User: How can a nanobody grip a patch of helix and strand where small nonpolar side chains lie among threonines and charged residues? It has to displace water without leaving polar groups unsatisfied. The target is a PadR-family transcriptional regulator of the Acidobacterial type, from Nocardia.

Target sequence: MRITPTVASVLREFLEDPSRSRYGFELMKCCEIPSGSLYPILARLERAAWIIGQSESIDPVKEGRPPRKHYRLTETGTVAARAALANFSAHLDKLSARLRLPVTD

Starting nanobody: EVQLQASGGGLVQAGGSLRLSCAASRSISRFKLTGWYRQAPGKQRELVASITTIGTTFYPDSVKGRFAISRDNAENTVYLQMNSLKPEDTAVYYCNTIMNGIQRFWGQGTQVTVSS

Predicted structure:
């Protein structure tokens, strides 16, 4: 999985609480990214089975809206995301040393 | 309801191999993610391998290169080939699967013991 800063932000949000499900709109707000960037990322994570998407368990007639899709890390995704973020952080540290930039995060 | 039966455990010398089987009571074509886990006494259960419906696999570093997960849709079985076994691999091994997005089903465990 290629890790960009945007992908890293999404993974960090999931890892804040791996057992918590998130809606796409929450991830857009928390990570400050538009839907056009978010949903391709979610599709890649779903394809790799790092996350599972599921529709809400609601009665659409009673609630007056369709079920929304939310996402949660799998155990595979939790282990893989932690490793990917560690590698990403190591890469940023290496680049900062070459360019004499402050290390972020 | 899905029933999973883990089998193939036993006693083996270090450096040896074992093949575990996870037989399902239903077609595994709907298993979104199937995983093998292990639990040693006094330790938390940990993931050792997983496989998706389309055959994508994942391994943590502790077993990468030594363990291989595979699936056989015709036999409704998921396998774990364990090679170059170490005493640290001694544990009860379990399989599980995720269906319908969120529903997780666990199988009974099989004991693997690796002697030095």
């Amino acid at each position: 999985m290629r890790i960009t800063p945007t992908v890293a932000s999404v993974l960090r949000e999931f890892l804040e609480d791996p057992s918590r499900s998130r809606y796409g709109f929450e991830l857009m707000k928390c990570c400050e990214i538009p839907s056009g960037s978010l949903y391709p990322i979610l599709a890649r994570l779903e394809r790799a089975a790092w996350i599972i998407g599921q529709s809400e368990s609601i009665d659409p007639v009673k609630e007056g809206r369709p079920p929304r899709k939310h996402y949660r890390l799998t155990e595979t995704g939790t282990v893989a995301a932690r490793a990917a973020l560690a590698n990403f952080s190591a890469h940023l540290d290496k680049l900062s040393a070459r360019l004499r930039l402050p290390v972020t995060d | 309801e899905v029933q999973l039966q883990a089998s193939g455990g036993g006693l083996v010398q270090a450096g040896g191999s074992l093949r575990l089987s996870c037989a399902a009571s239903r077609s595994i074509s709907r298993f979104k993610l199937t995983g093998w886990y292990r639990q040693a006494p006094g330790k938390q259960r940990e993931l050792v391998a997983s496989i998706t419906t389309i055959g994508t696999t994942f391994y943590p570093d502790s077993v990468k290169g030594r363990f291989a997960i595979s699936r056989d849709n015709a036999e409704n079985t998921v396998y774990l080939q364990m090679n170059s076994l170490k005493p640290e691999d001694t544990a009860v091994y379990y399989c599980n699967t995720i269906m319908n997005g969120i529903q997780r089903f666990w199988g009974q465990g099989t004991q693997v013991t690796v002697s030095s």

Model: That takes a match in both shape and chemistry, and the starting nanobody has no reliably predicted position on the target. Every structure here, and every gain, loss or lack of change, is computed rather than measured. Each variant is compared with the working design, meaning the best so far. Residues are numbered sequentially along each chain, without an antibody scheme.

User: What does I98T do in the binder's CDR3?

Model: I98 has no assignable contacts, since the placement is uncertain. The substitution is predicted to be harmful. The threonine variant also lacks a dependable placement, so contacts cannot explain the loss. The starting sequence remains the working design.

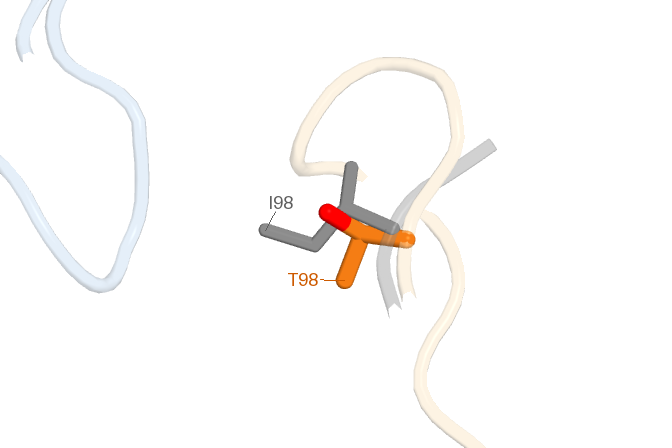
I98T, with the old binder laid onto the new pose, shows the old side chain in gray and the new in orange; target residues, blue in close-ups, are too distant to be drawn. Here and below, any dashes link polar atoms that lie close in one sampled model; the discussion ignores those that don't recur across predictions.

User: What about T56I in CDR2?

Model: T56 likewise has no identifiable partners. The modelled interface improves greatly. The nanobody now takes a defined position, with I56 against target helix residues R47 and A48. Isoleucine probably supplies a nonpolar surface suited to the alanine methyl and the hydrocarbon stretch of the arginine. T56I enters the working design.

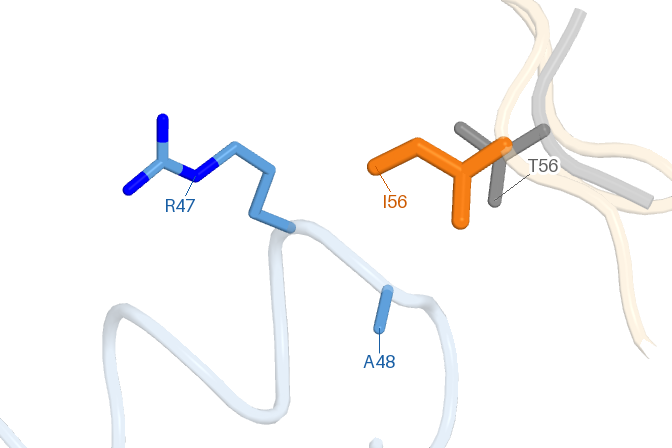
T56I is shown beside target R47 and A48.

User: And I102F in CDR3?

Model: I102 only grazes target strand residues I52, Q54 and R72. This variant is superior by the score. F102 rests against all three and target H70, although binder I56 loses its contact with A48. The broad ring seems to cover a surface that isoleucine scarcely reaches. I102F is carried forward.

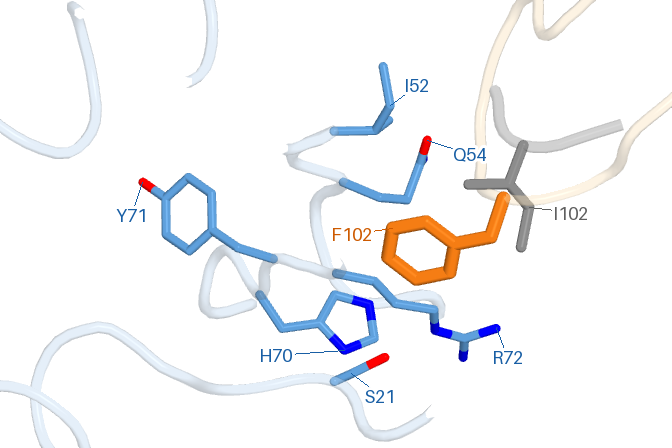
I102F is shown with target I52, Q54, H70 and R72.

User: How does L33R/S50H/F58Y/I98T fare?

Model: Binder L33 in CDR1 contacts target A49 and T74, and I98 also meets T74. In CDR2, S50 hydrogen-bonds to target T76, while F58 covers T76, V79 and A80. The combination is predicted to be strongly deleterious and is dropped. No dependable placement remains. Adding charge and polarity over these small target residues may disrupt packing, but no single substitution can be blamed.

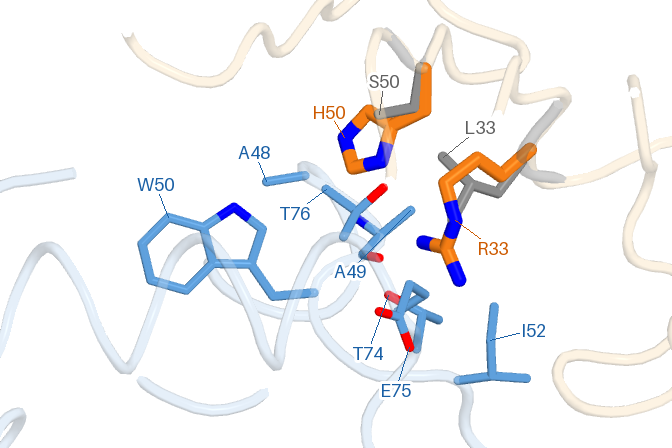
L33R and S50H are laid onto the earlier design's pose near target A49, T74 and T76.

User: What happens with R30S/T52S/T53Q/I54P?

Model: Binder R30 and T53 have no persistent target partners, T52 skims target R47, A48 and A49, and I54 leans on R47. Together the substitutions are predicted to be beneficial. S52 hydrogen-bonds to the backbone of target R47 and contacts A48, P54 stays against R47, and binder I56 regains A48. S30 and Q53 make no lasting contact. The smaller serine may let CDR2 settle closer, perhaps with proline restraining the loop, though the gain belongs to the group. All four join the working design.

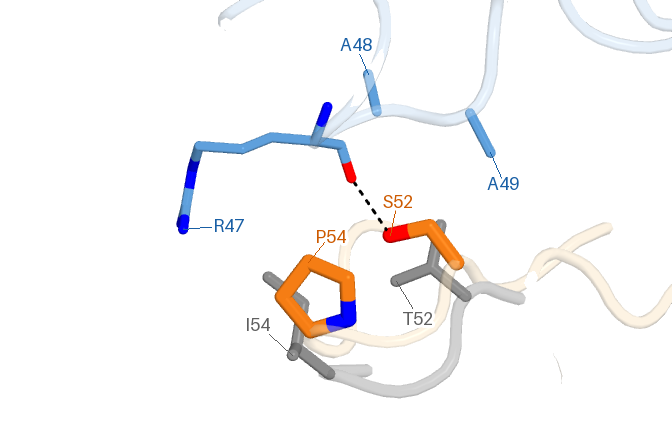
T52S and I54P appear with target R47, A48 and A49.

User: What does I56F do?

Model: I56 lies against target R47 and A48. With phenylalanine, the modelled interface deteriorates sharply. F56 touches the same residues, so the contacts alone do not explain it. A larger, flat ring may fit this spot less well than a branched aliphatic chain. I56 stays.

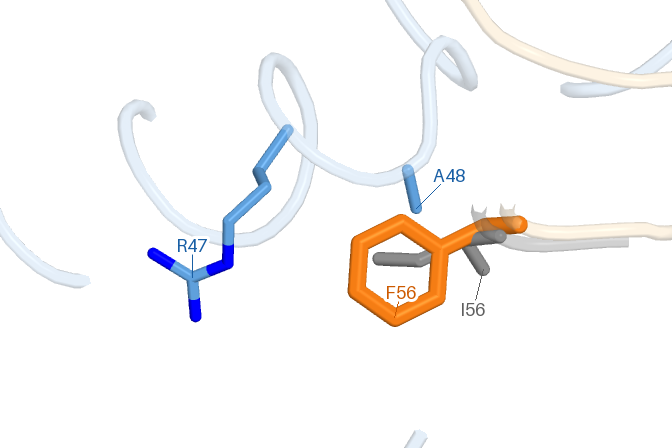
I56F is drawn next to target R47 and A48.

User: And P54F?

Model: P54 rests on target R47. The substitution is predicted to be neutral. F54 keeps that contact, suggesting that this position has room for a larger residue and does not depend on proline's rigidity. The working design retains P54.

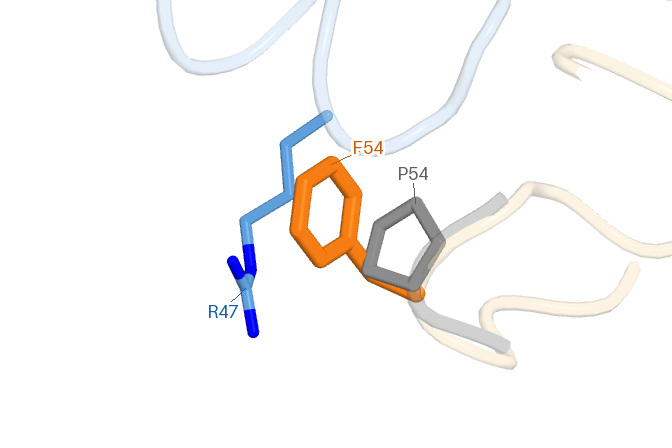
P54F is shown with target R47.

User: What comes of K32S/S52G/F58L/G101A?

Model: Binder K32 contacts target I52, S52 bonds to the R47 backbone and touches A48, and F58 covers T76, V79 and A80. The backbone of binder G101 hydrogen-bonds to target Q54. This variant is far inferior by the score and is set aside. It cannot be placed reliably. Removing a hydroxyl and an aromatic ring may weaken separate anchors at once, although the four effects are not separable.

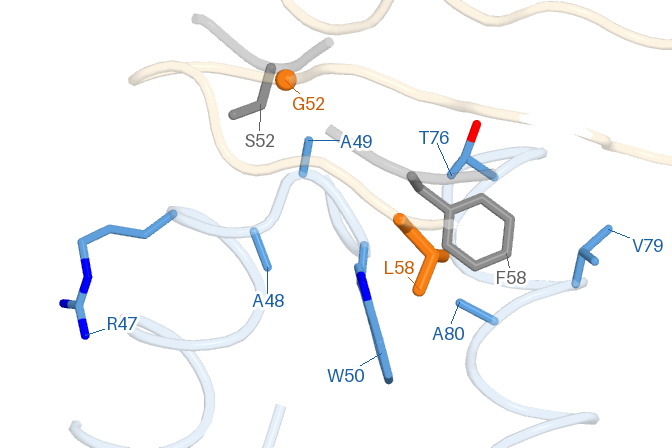
F58L and S52G appear with target R47, A48, T76, V79 and A80.

User: What about reversing a CDR3 charge with R104E?

Model: R104 forms a salt bridge with target E75. The reversal is predicted to be harmless, though it brings no gain. E104 has no persistent target contact. The bridge probably contributes little, as often happens when water competes for both charges. R104 is kept.

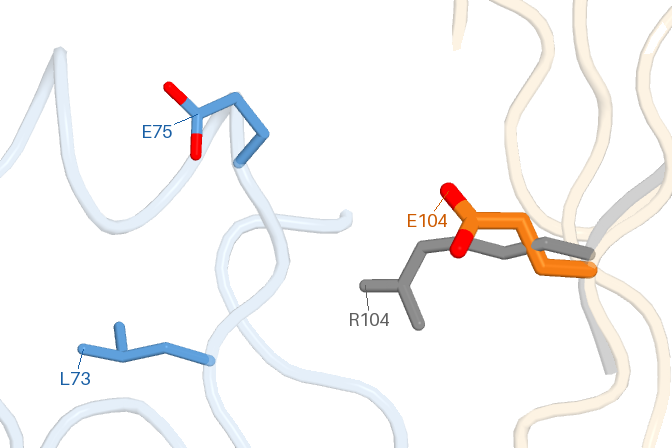
R104E is shown near target L73 and E75.

User: How does S52N/F58V/F102V/R104Y compare?

Model: Binder S52 engages the target's R47 backbone and A48, while F58 meets T76, V79 and A80. Binder F102 lies on I52, Q54 and R72, and R104 pairs with E75. The modelled interface deteriorates greatly, so the working design stands.

N52 only brushes A48, V58 keeps the ring's partners, and V102 and Y104 each contact just target I52. Binder L33 and S50 gain packing against T76, but K32 leaves I52, and P54 and I56 both leave R47. A loosened CDR2 and smaller side chains at 58 and 102 could all contribute.

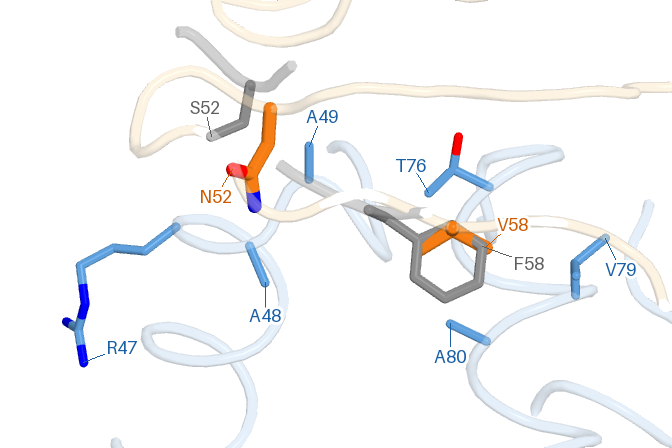
F58V and S52N are drawn with target R47, A48, T76, V79 and A80.

User: What does I56Q change?

Model: I56 contacts target R47 and A48. Glutamine is predicted to be deleterious and is not adopted. Q56 keeps only A48, binder S52 loses its backbone hydrogen bond and its A48 contact, and P54 parts from R47. Isoleucine's nonpolar packing apparently helps hold its neighbours against the helix.

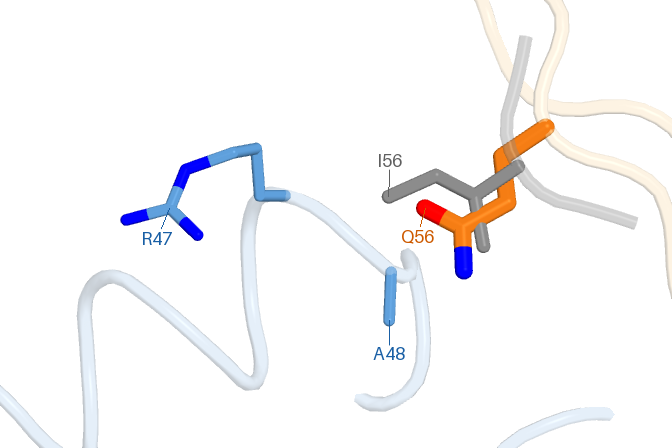
I56Q appears beside target R47 and A48.

User: And the same amide in CDR3, F102Q?

Model: F102 spreads over target I52, Q54 and R72. The variant is about level by the score. Q102 contacts I52 and hydrogen-bonds to R72. Elsewhere, binder Y37 gains a hydrogen bond to E75, L47 meets V79 and S50 presses against T76, while G101 loses its bond to Q54. These new interactions may offset the lost ring, so reach could matter more here than aromaticity. F102 remains.

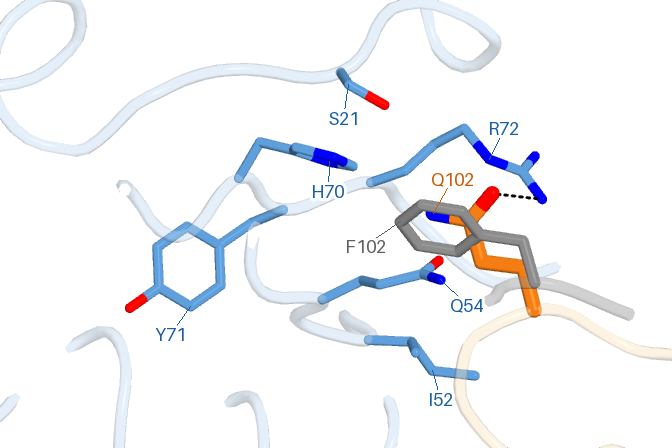
F102Q is shown with target I52, Q54, H70 and R72.

User: What is the effect of S50R/S52E/I98V/N100T?

Model: Binder S50 bonds to target T76, and S52 bonds to the R47 backbone while touching A48. Binder I98 meets T74, and N100 grazes Q54. The set is predicted to be very harmful and is discarded. The nanobody no longer has a well-defined position. Long, charged side chains may not fit where the serines approach the target, though this variant isolates neither substitution.

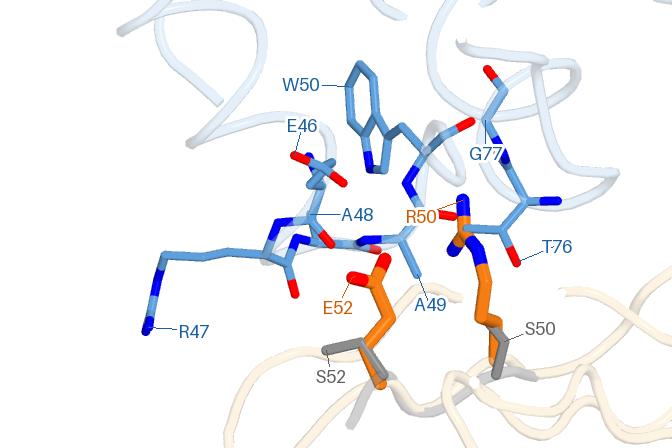
S50R and S52E are laid onto the earlier design's pose near target R47, A48, A49 and T76.

User: What about L33K alone?

Model: L33 sits against target A49 and T74. The lysine variant is far inferior by the score. No trustworthy placement survives, plausibly because a charge is costly to bury against alanine and threonine, which cannot neutralize it. That is consistent with the earlier combination containing L33R. L33 stays.

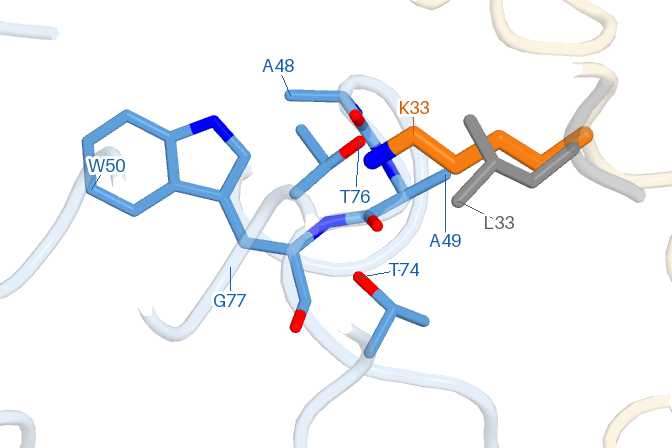
L33K is laid onto the earlier design's pose near target A49, T74 and T76.

User: How does G101S fare?

Model: G101 hydrogen-bonds through its backbone to target Q54. The modelled interface is about as good as before. S101 loses that bond and only skims target I52 and Q54, so the bond appears dispensable, as F102Q also suggests. The working design keeps glycine.

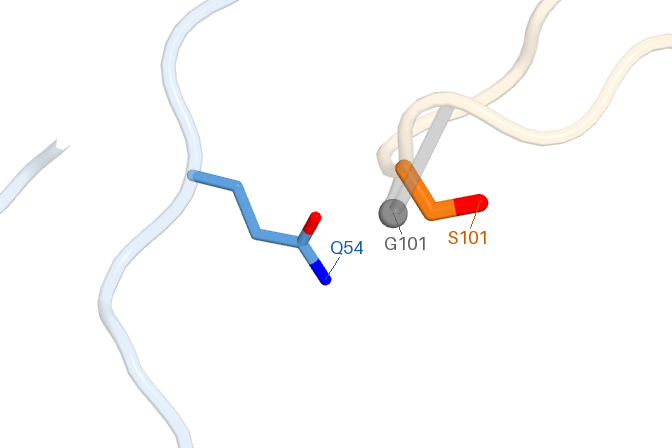
G101S is drawn with target Q54.

User: What happens with I56A?

Model: I56 covers target R47 and A48. Shortening it is predicted to be strongly deleterious. A56 hardly reaches R47, binder S52 loses its hold on the R47 backbone and A48, and P54 loses R47. A methyl group is probably too small to support this part of the loop. Isoleucine is retained.

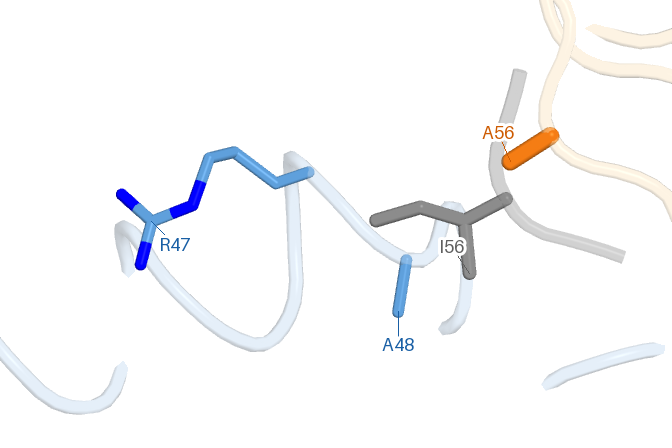
I56A is shown beside target R47 and A48.

User: And S52A?

Model: S52 hydrogen-bonds to the target's R47 backbone and lies against A48. The modelled interface deteriorates. A52 merely brushes target A49, binder L33 loses A49, and P54 and I56 lose R47. Since only a hydroxyl is removed, its hydrogen bond probably helps seat CDR2. The earlier threonine has a hydroxyl but lacks this bond, so geometry seems to matter too. S52 stays.

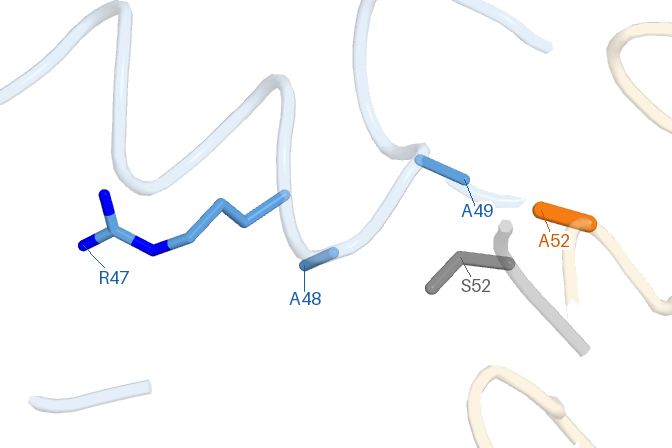
S52A appears with target R47, A48 and A49.

User: What does I98V do by itself?

Model: I98 touches target T74. Valine is predicted to be neutral. V98 contacts target I52 instead, and binder L33 picks up T76. The packing seems able to adjust around a slightly smaller nonpolar residue, whereas the similarly sized but polar threonine is unfavorable in the starting design. I98 is kept.

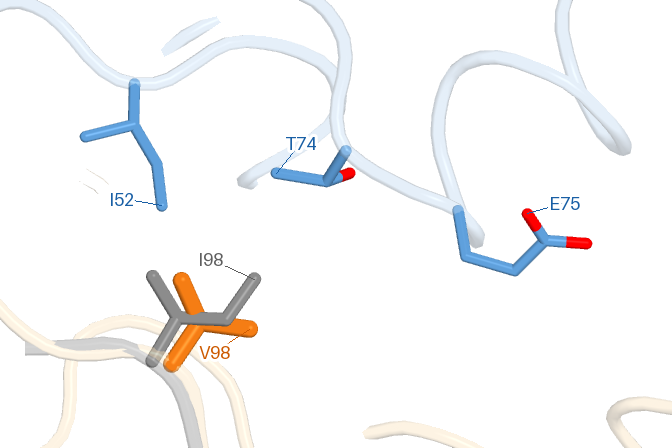
I98V is shown near target I52, T74 and E75.

User: What about P54Y?

Model: P54 leans on target R47. The variant is neither superior nor inferior by the score. Y54 contacts R47 too, as isoleucine, proline and phenylalanine do, which suggests a loose requirement for shape. P54 remains.

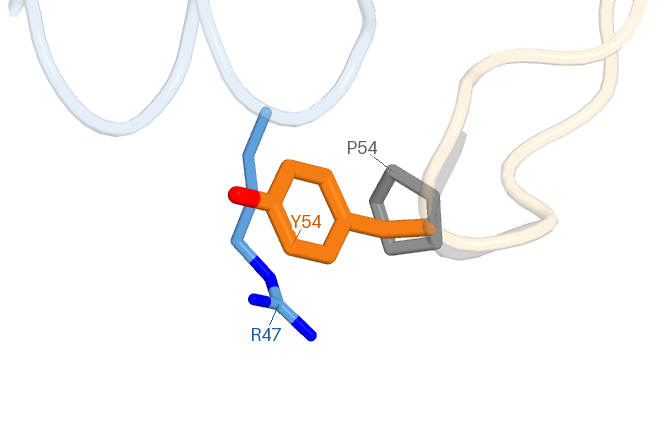
P54Y is drawn beside target R47.

User: Which design is best overall?

Model: It is the one carrying R30S/T52S/T53Q/I54P/T56I/I102F. It is far superior to the start by the score, and its interface is confidently predicted.

Final sequence: EVQLQASGGGLVQAGGSLRLSCAASRSISSFKLTGWYRQAPGKQRELVASISQPGITFYPDSVKGRFAISRDNAENTVYLQMNSLKPEDTAVYYCNTIMNGFQRFWGQGTQVTVSS

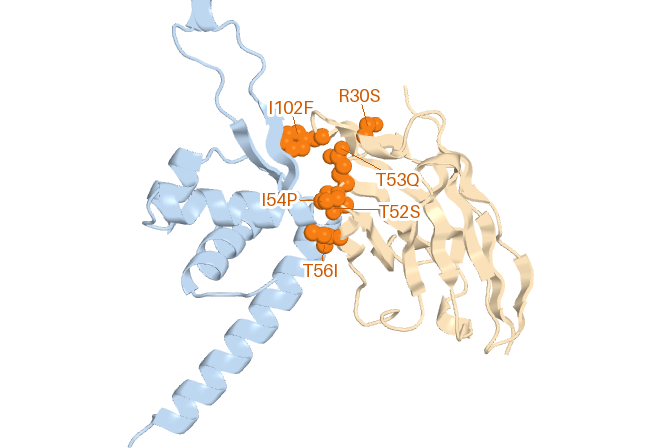
The whole final complex shows the target in pale blue and the binder in pale orange, with side chains that differ from the start as orange spheres.

User: What does this target want from a binder?

Model: The predictions favor a CDR2 fitted closely to target R47 and A48, with isoleucine at binder position 56 and serine at 52 bonding to the target backbone. They also favor leucine at binder 33 against target A49 and T74. Binder 102 does best with enough reach to engage the strands, through either phenylalanine's ring or glutamine's amide.

Binder S50 bonds to target T76, and F58 covers T76, V79 and A80. Both seem worth keeping, though they change only in combinations. Framework Y37 and L47 add contacts with target E75 and T76, respectively. There is more freedom at binder 54, 101 and 104, and 98 accepts valine.

The predictions argue against lysine at 33, removing the hydroxyl at 52, and a tiny, polar or aromatic side chain at 56. Less certainly, they disfavor threonine at 98 and long, charged residues at 50 and 52.